# Designing a minibinder against a Moorena calcium-binding protein

Our target is a calcium-binding protein from an unclassified Moorena.

Target sequence: MYGNAGTDVLLGDLGNDILDSGSDNDYLYGGFGNDTLTGGSGNDSLYGYGGSSSGERDILTGGTGADTFALGNNAFGTKVAYIGDGNSGYATITDFDGTQSDKVQLGGGISDYTVNYSNVTGTSALDTNLYHKGDLIAVFQDDTSFSLINDTVF

Starting binder sequence: QHISSYVERKKNEVSLFVKTDDGKSVFVKLYFNKKGELRLKEDIDSRFSKKQKDAIHKLILDVKFSAEMDREPSNIFKQMKRLGELIIEAILNQ

This is the structural model for those sequences.
């Protein structure tokens, strides 16, 4: 599914979807299944998770611009995606760049989260792994610059 | 200005209607299709400013994201009522 110009809202729903919104500030929601979301240029919001019962793995690429990777929120009660199945489900964020003001939207509070570093995916370079109370929720592919303090919004 | 909202619940759907005195509207529906997936339909009046529309879009996606993680019908209804409040604030503050 492709949204090219203008502000687009793309909804993948069921199935393993590929959403590519192109230019301008876009909103991508992958839904159920293992989805691949590409924001392109502009300041995009990527919501990979759709409430799959186990092992949902989404691939999120923000592109250029100040992008938001939504892994939770507090606006409608504390919500945290990809929890409850240990390390089985998570988002892979392929191109996180804090220098472009990329942010990760989280639920709860910063004290609920920890990071560590290992090579999970991508090249042999280290990834940052983000956990909520011991459950892996995101892997920042080939990136060790992600900062819980500087790069998150609750 | 008066901005009203109300939420209507039917068997498999919850709809939010927001309407301004000058006739601009926001419509949001969360519904379960026959396969059991939670689906979203929205209609945001084109006469809202870009900043207002962007804020409204963000709130709508946040509520769908939250509803997927809490699919109990009474909780979806509460979240849609909260969405109405937040949309009104966005219209008034943007």
């Amino acid at each position: 599914m492709y949204g090219n110009a203008g502000t687009d809202v793309l909804l993948g729903d069921l199935g393993n979807d590929i959403l590519d919104s192109g230019s301008d500030n876009d909103y991508l929601y992958g839904g159920f299944g293992n989805d691949t979301l590409t924001g392109g240029s502009g300041n995009d919001s990527l919501y990979g998770y759709g409430g799959s019962s186990s092992g949902e793995r989404d691939i999120l690429t923000g592109g250029t611009g100040a992008d938001t990777f939504a892994l939770g929120n507090n606006a409608f009660g504390t919500k945290v995606a990809y929890i409850g199945d240990g390390n089985s489900g998570y988002a892979t964020i392929t191109d996180f760049d804090g220098t472009q003001s990329d942010k990760v939207q989280l639920g709860g509070g910063i004290s609920d989260y920890t990071v560590n570093y290992s090579n999970v995916t991508g090249t042999s370079a280290l990834d940052t792994n983000l956990y909520h109370k011991g459950d892996l929720i995101a892997v920042f592919q080939d990136d060790t610059s992600f900062s819980l303090i500087n790069d998150t919004v609750f | 200005q008066h901005i009203s909202s109300y939420v209507e619940r039917k068997k498999n759907e919850v709809s939010l209607f927001v309407k301004t005195d000058d006739g601009k509207s926001v419509f949001v529906k969360l519904y379960f299709n026959k396969k059991g997936e939670l689906r979203l339909k929205e209609d945001i009046d084109s006469r809202f400013s870009k900043k207002q529309k962007d804020a409204i879009h963000k709130l709508i996606l946040d509520v769908k994201f939250s509803a997927e993680m809490d699919r109990e019908p009474s909780n979806i209804f509460k979240q849609m009522k909260r969405l109405g409040e937040l949309i009104i604030e966005a219209i008034l503050n943007q």

Every structure and every effect on binding here is computed, not measured.

## The two helices and the neighbouring strand

We begin with two edits, H57Y in the binder's first helix and Q79M in its second. With both in place, the binder is predicted to bind better. Y57 rests against the target's V9 and Y27, as the histidine did, and M79 takes over the glutamine's contact with target F76. More hydrophobic side chains may suit these partners, though we cannot credit either edit alone. This design becomes the current lead.

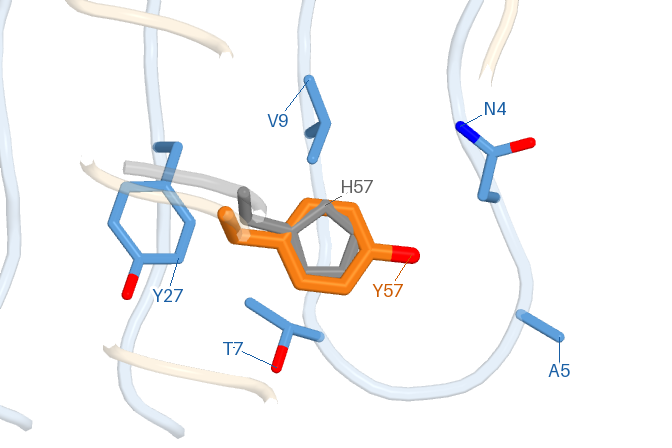
H57Y, with the old side chain in gray, the new one in orange, and target residues, including T7, V9 and Y27, in blue. Dashes in these pictures mark polar contacts in a single prediction; the description keeps to bonds found in a majority of the models.

Under K41R, in the binder's fourth strand, predicted affinity stays about the same. Neither lysine nor arginine keeps a lasting contact with the target, so there is probably little to gain or lose. K41 stays.

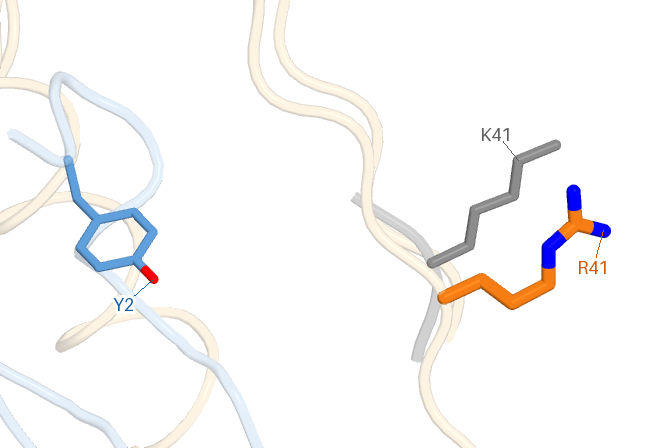
K41R, shown with target Y2.

Now take K41R together with S66A, in the first helix. Against the current lead, predicted binding is roughly equivalent. Alanine gives up the serine's hydrogen bond to target N73 but still touches target F76 and K79, which suggests the hydroxyl is dispensable. Neither edit is kept.

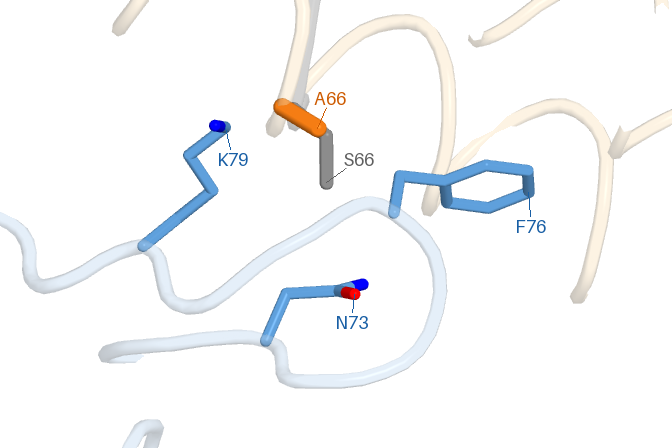
S66A, with target N73, F76 and K79.

For D62Y, also in the first helix, the computed outcome is negative for binding. The aspartate hydrogen-bonds to target Y47 and Q105 and lies against target F76. A bulky, neutral ring may be a poor substitute, but this design's placement is too uncertain to tell us what the tyrosine does. We keep D62.

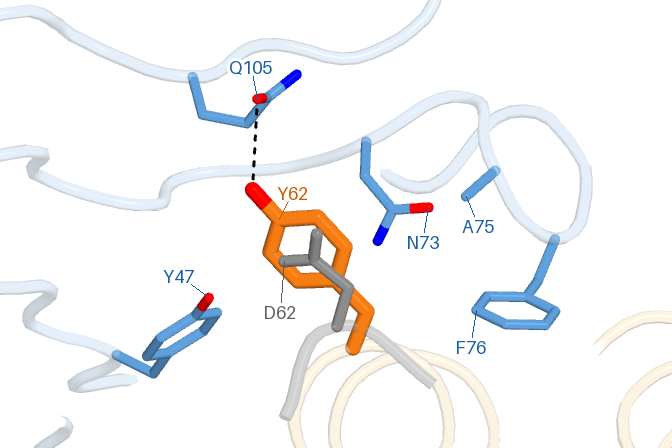
D62Y, with target Y47, N73, F76 and Q105.

With E42M in the fourth strand, the binder is expected to bind far better. The glutamate only grazes target Y2, whereas methionine settles against target V9, and binder K58 picks up a contact with target S45. A likely explanation is that a flexible, nonpolar chain makes a better neighbour for valine than a charged one does. E42M joins the current lead.

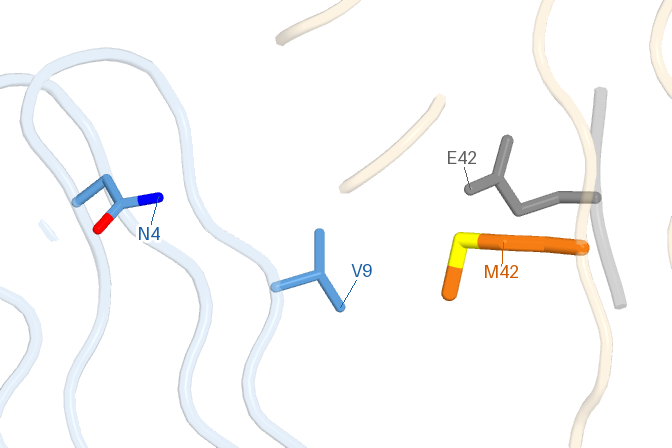
E42M, with target N4 and V9.

## The second helix and its surroundings

Under S74D, in the second helix, modelled affinity moves upward. Neither serine nor aspartate stays in touch with the target. Elsewhere, binder S66 loses its contact with target K79, and binder M69 its contact with target V80. So the contacts do not explain this gain. S74D is carried forward.

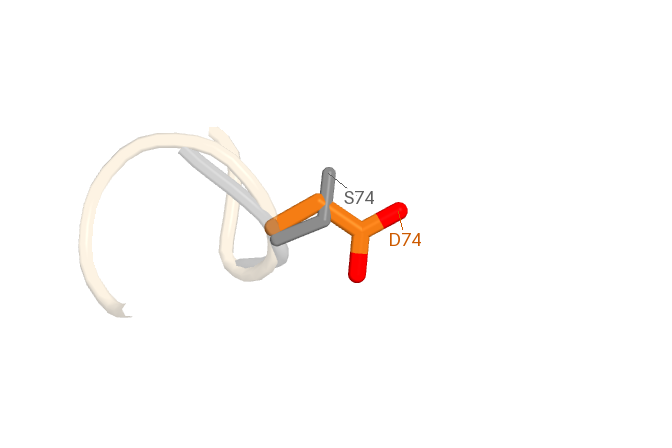
S74D, with no target residue near enough to be drawn.

Next, E37W in the fourth strand comes with L86E in the second helix. Compared with the current lead, predicted binding is far weaker. Tryptophan keeps the contact with target L14 and also reaches target F32, but glutamate loses the leucine's hold on target F76. Putting a charge where a nonpolar chain met that ring is a plausible cause, though we cannot separate the edits. Both are dropped.

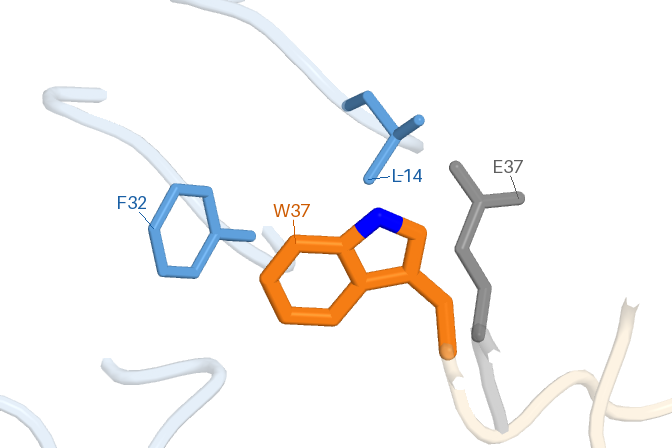
E37W, with target L14 and F32.

For R82M, one turn away from binder L86, the computed effect on binding is unfavorable. Both side chains lie against target F76, while binder D54 loses a hydrogen bond to target N25. Arginine's flat, charged end may suit an aromatic neighbour in a way methionine cannot, so a greasier side chain is not automatically preferred here. R82 stays.

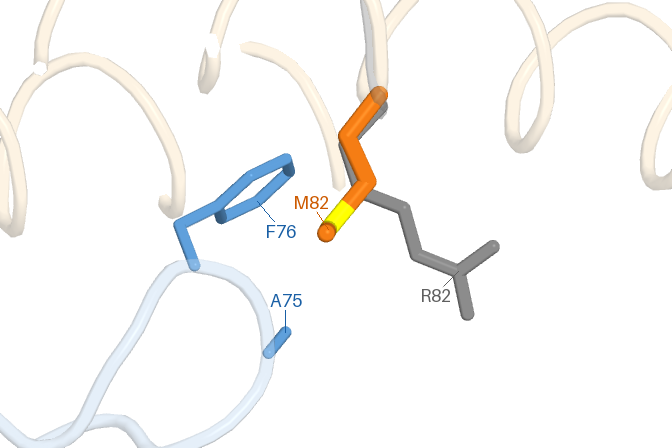
R82M, with target A75 and F76.

## The edges of the interface

With D54E and M69P, at opposite ends of the first helix's binding face, the binder is predicted to bind far worse. E54 keeps the backbone hydrogen bond to target Y27 but loses the aspartate's bonds to target T7 and N25. Proline gives up the methionine's contacts with target Y49, K79 and A81, and it also tends to disrupt helices. Either edit could be responsible, and neither is kept.

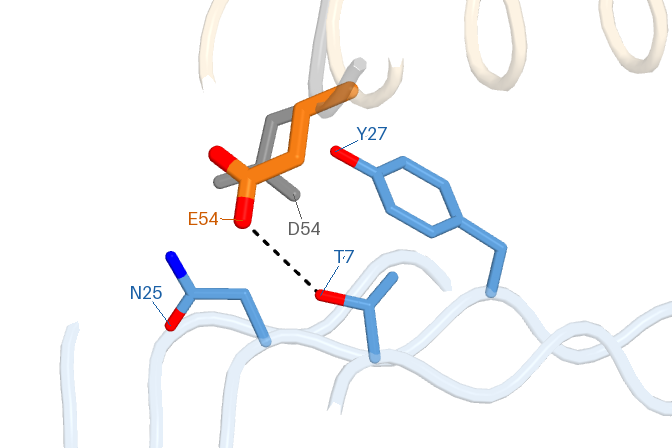
D54E, with target T7, N25 and Y27.

Under R39H in the fourth strand and L86M in the second helix, expected affinity falls. Arginine forms a salt bridge with target D13, which the shorter, mostly neutral histidine scarcely reaches. Methionine still meets target F76 and adds target A75. The lost charge pair is the natural suspect, but no design isolates it. The current lead stands.

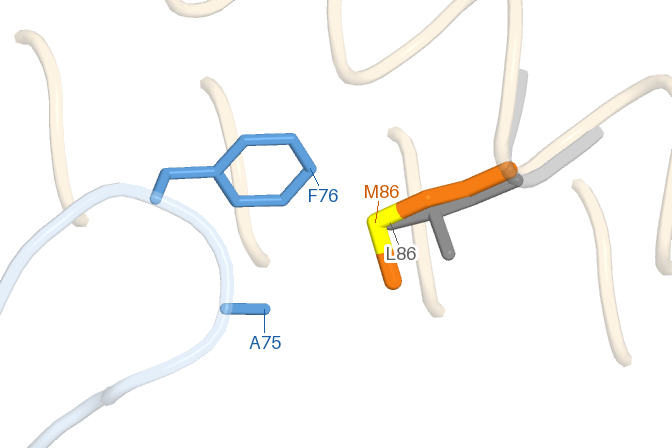
L86M, with target A75 and F76.

## The middle of the first helix

Now compare L61Y with the current lead: predicted binding is weaker. Leucine nestles against target Y27 and Y47. Tyrosine keeps both and extends to target V9, but binder L40, D54 and K58 lose their contacts with target L11, N25 and S45, respectively. Perhaps the larger ring fits only by shifting its neighbours. We keep L61.

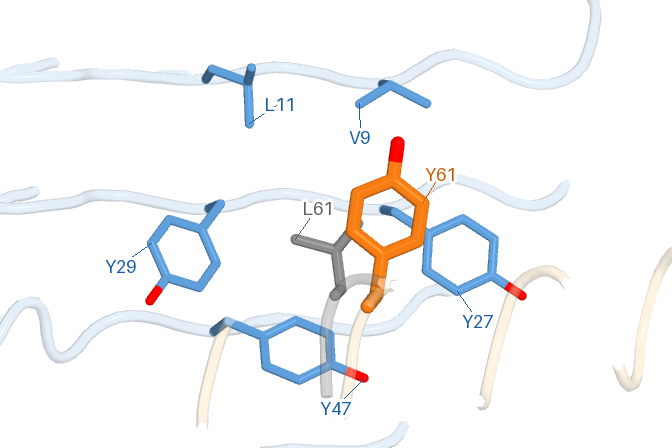
L61Y, with target residues including V9, Y27 and Y47.

Next door, D62T has a negative computed effect on binding. In the current lead, the aspartate hydrogen-bonds to target Y47, N73 and Q105. Threonine still touches target N73 and F76, but of those bonds it retains only the one to Y47. A hydroxyl apparently cannot do the work of a carboxylate, and the edit is dropped.

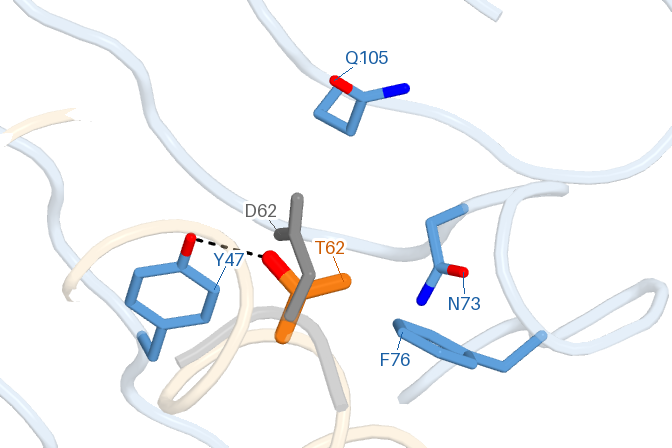
D62T, with target Y47, N73, F76 and Q105.

With D62Q in place, the binder is expected to bind far worse. Glutamine leans on target Y47 and F76 but makes none of the aspartate's hydrogen bonds. As with threonine, binder K58 also loses its bond to target Y47. Taken together, tyrosine, threonine and glutamine suggest that this site prefers aspartate's compact shape, its charge, or both. D62 stays.

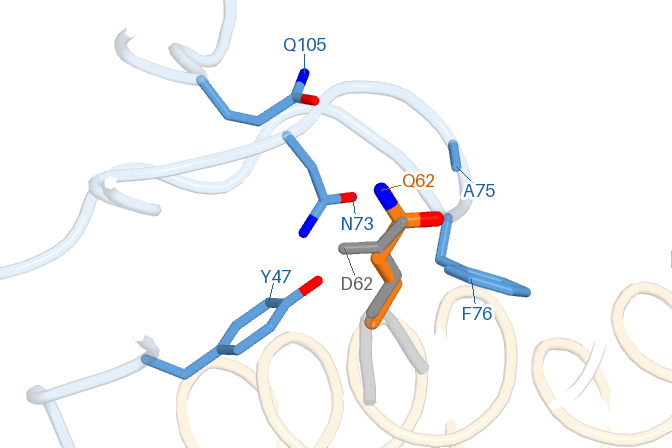
D62Q, with target Y47, N73, F76 and Q105.

## Where the first helix meets the target's loops

Under M69Q, modelled affinity moves downward. Glutamine makes a hydrogen bond to the backbone of target V80, but surrenders the methionine's packing against target Y49, K79 and A81. Binder D54 also loses its bonds to target N25 and Y27. The new polar contact seems not to repay these losses, so M69 remains.

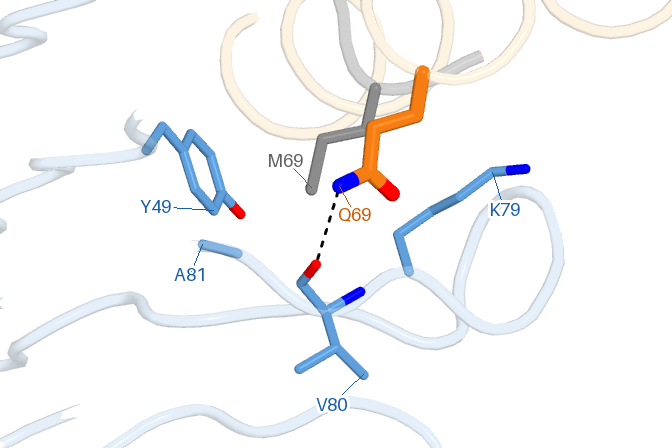
M69Q, with target Y49, K79, V80 and A81.

Set M69W against the current lead, and predicted binding is far weaker. Tryptophan keeps target K79 but leaves target Y49 and A81 for S52 and I83. Further along the helix, binder K58 loses its contacts with target Y27, S45 and Y47. The rigid ring probably cannot settle where the slender methionine does. The edit is not kept.

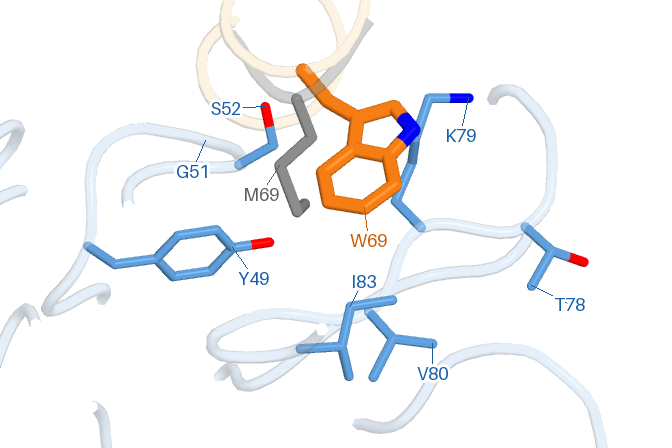
M69W, with target residues including Y49, S52, K79 and I83.

## The interface as a whole

The best design overall carries E42M, H57Y, S74D and Q79M. It is predicted to bind far better than the starting binder, and its interface is modelled with confidence.

Final binder sequence: QHISSYVERKKNEVSLFVKTDDGKSVFVKLYFNKKGELRLKMDIDSRFSKKQKDAIYKLILDVKFSAEMDREPDNIFKMMKRLGELIIEAILNQ

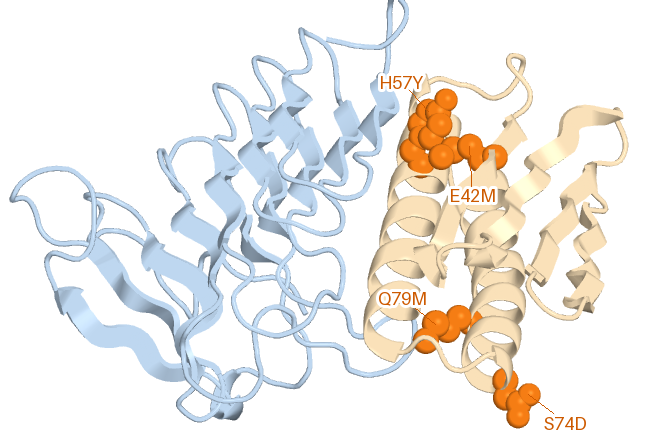
The final complex, with the target in pale blue, the binder in pale orange, and side chains that differ from the start as orange spheres.

So what does this target want? The predictions favor a helix laid across its tyrosine-rich face. Binder Y57, K58 and L61 cover target Y27, while binder F65 sits among target Y29, Y47, Y49 and nearby residues. A second helix gathers binder M79, R82, L83 and L86 around target F76. Polar contacts complete the interface: binder D54 bonds to target T7 and N25, and binder R39 and D70 pair with target D13 and K79, respectively. Several of these roles, including that of F65, rest on the modelled structure alone.

The single edits give the clearest advice. On the binder, the predictions favor a short, acidic aspartate at 62, leucine over tyrosine at 61, a flexible, nonpolar methionine at 69, and arginine over methionine at 82. They also favor methionine at 42, although it is not among the final design's steady contacts, and aspartate at 74, for no evident reason.

They argue against added bulk at 61, 62 or 69, against a polar replacement at 69 and, less certainly, against an acid at 86 or losing the positive charge at 39. Above all, they favor preserving the hydrogen bonds and close fit of the first helix over reaching for new contacts at their expense.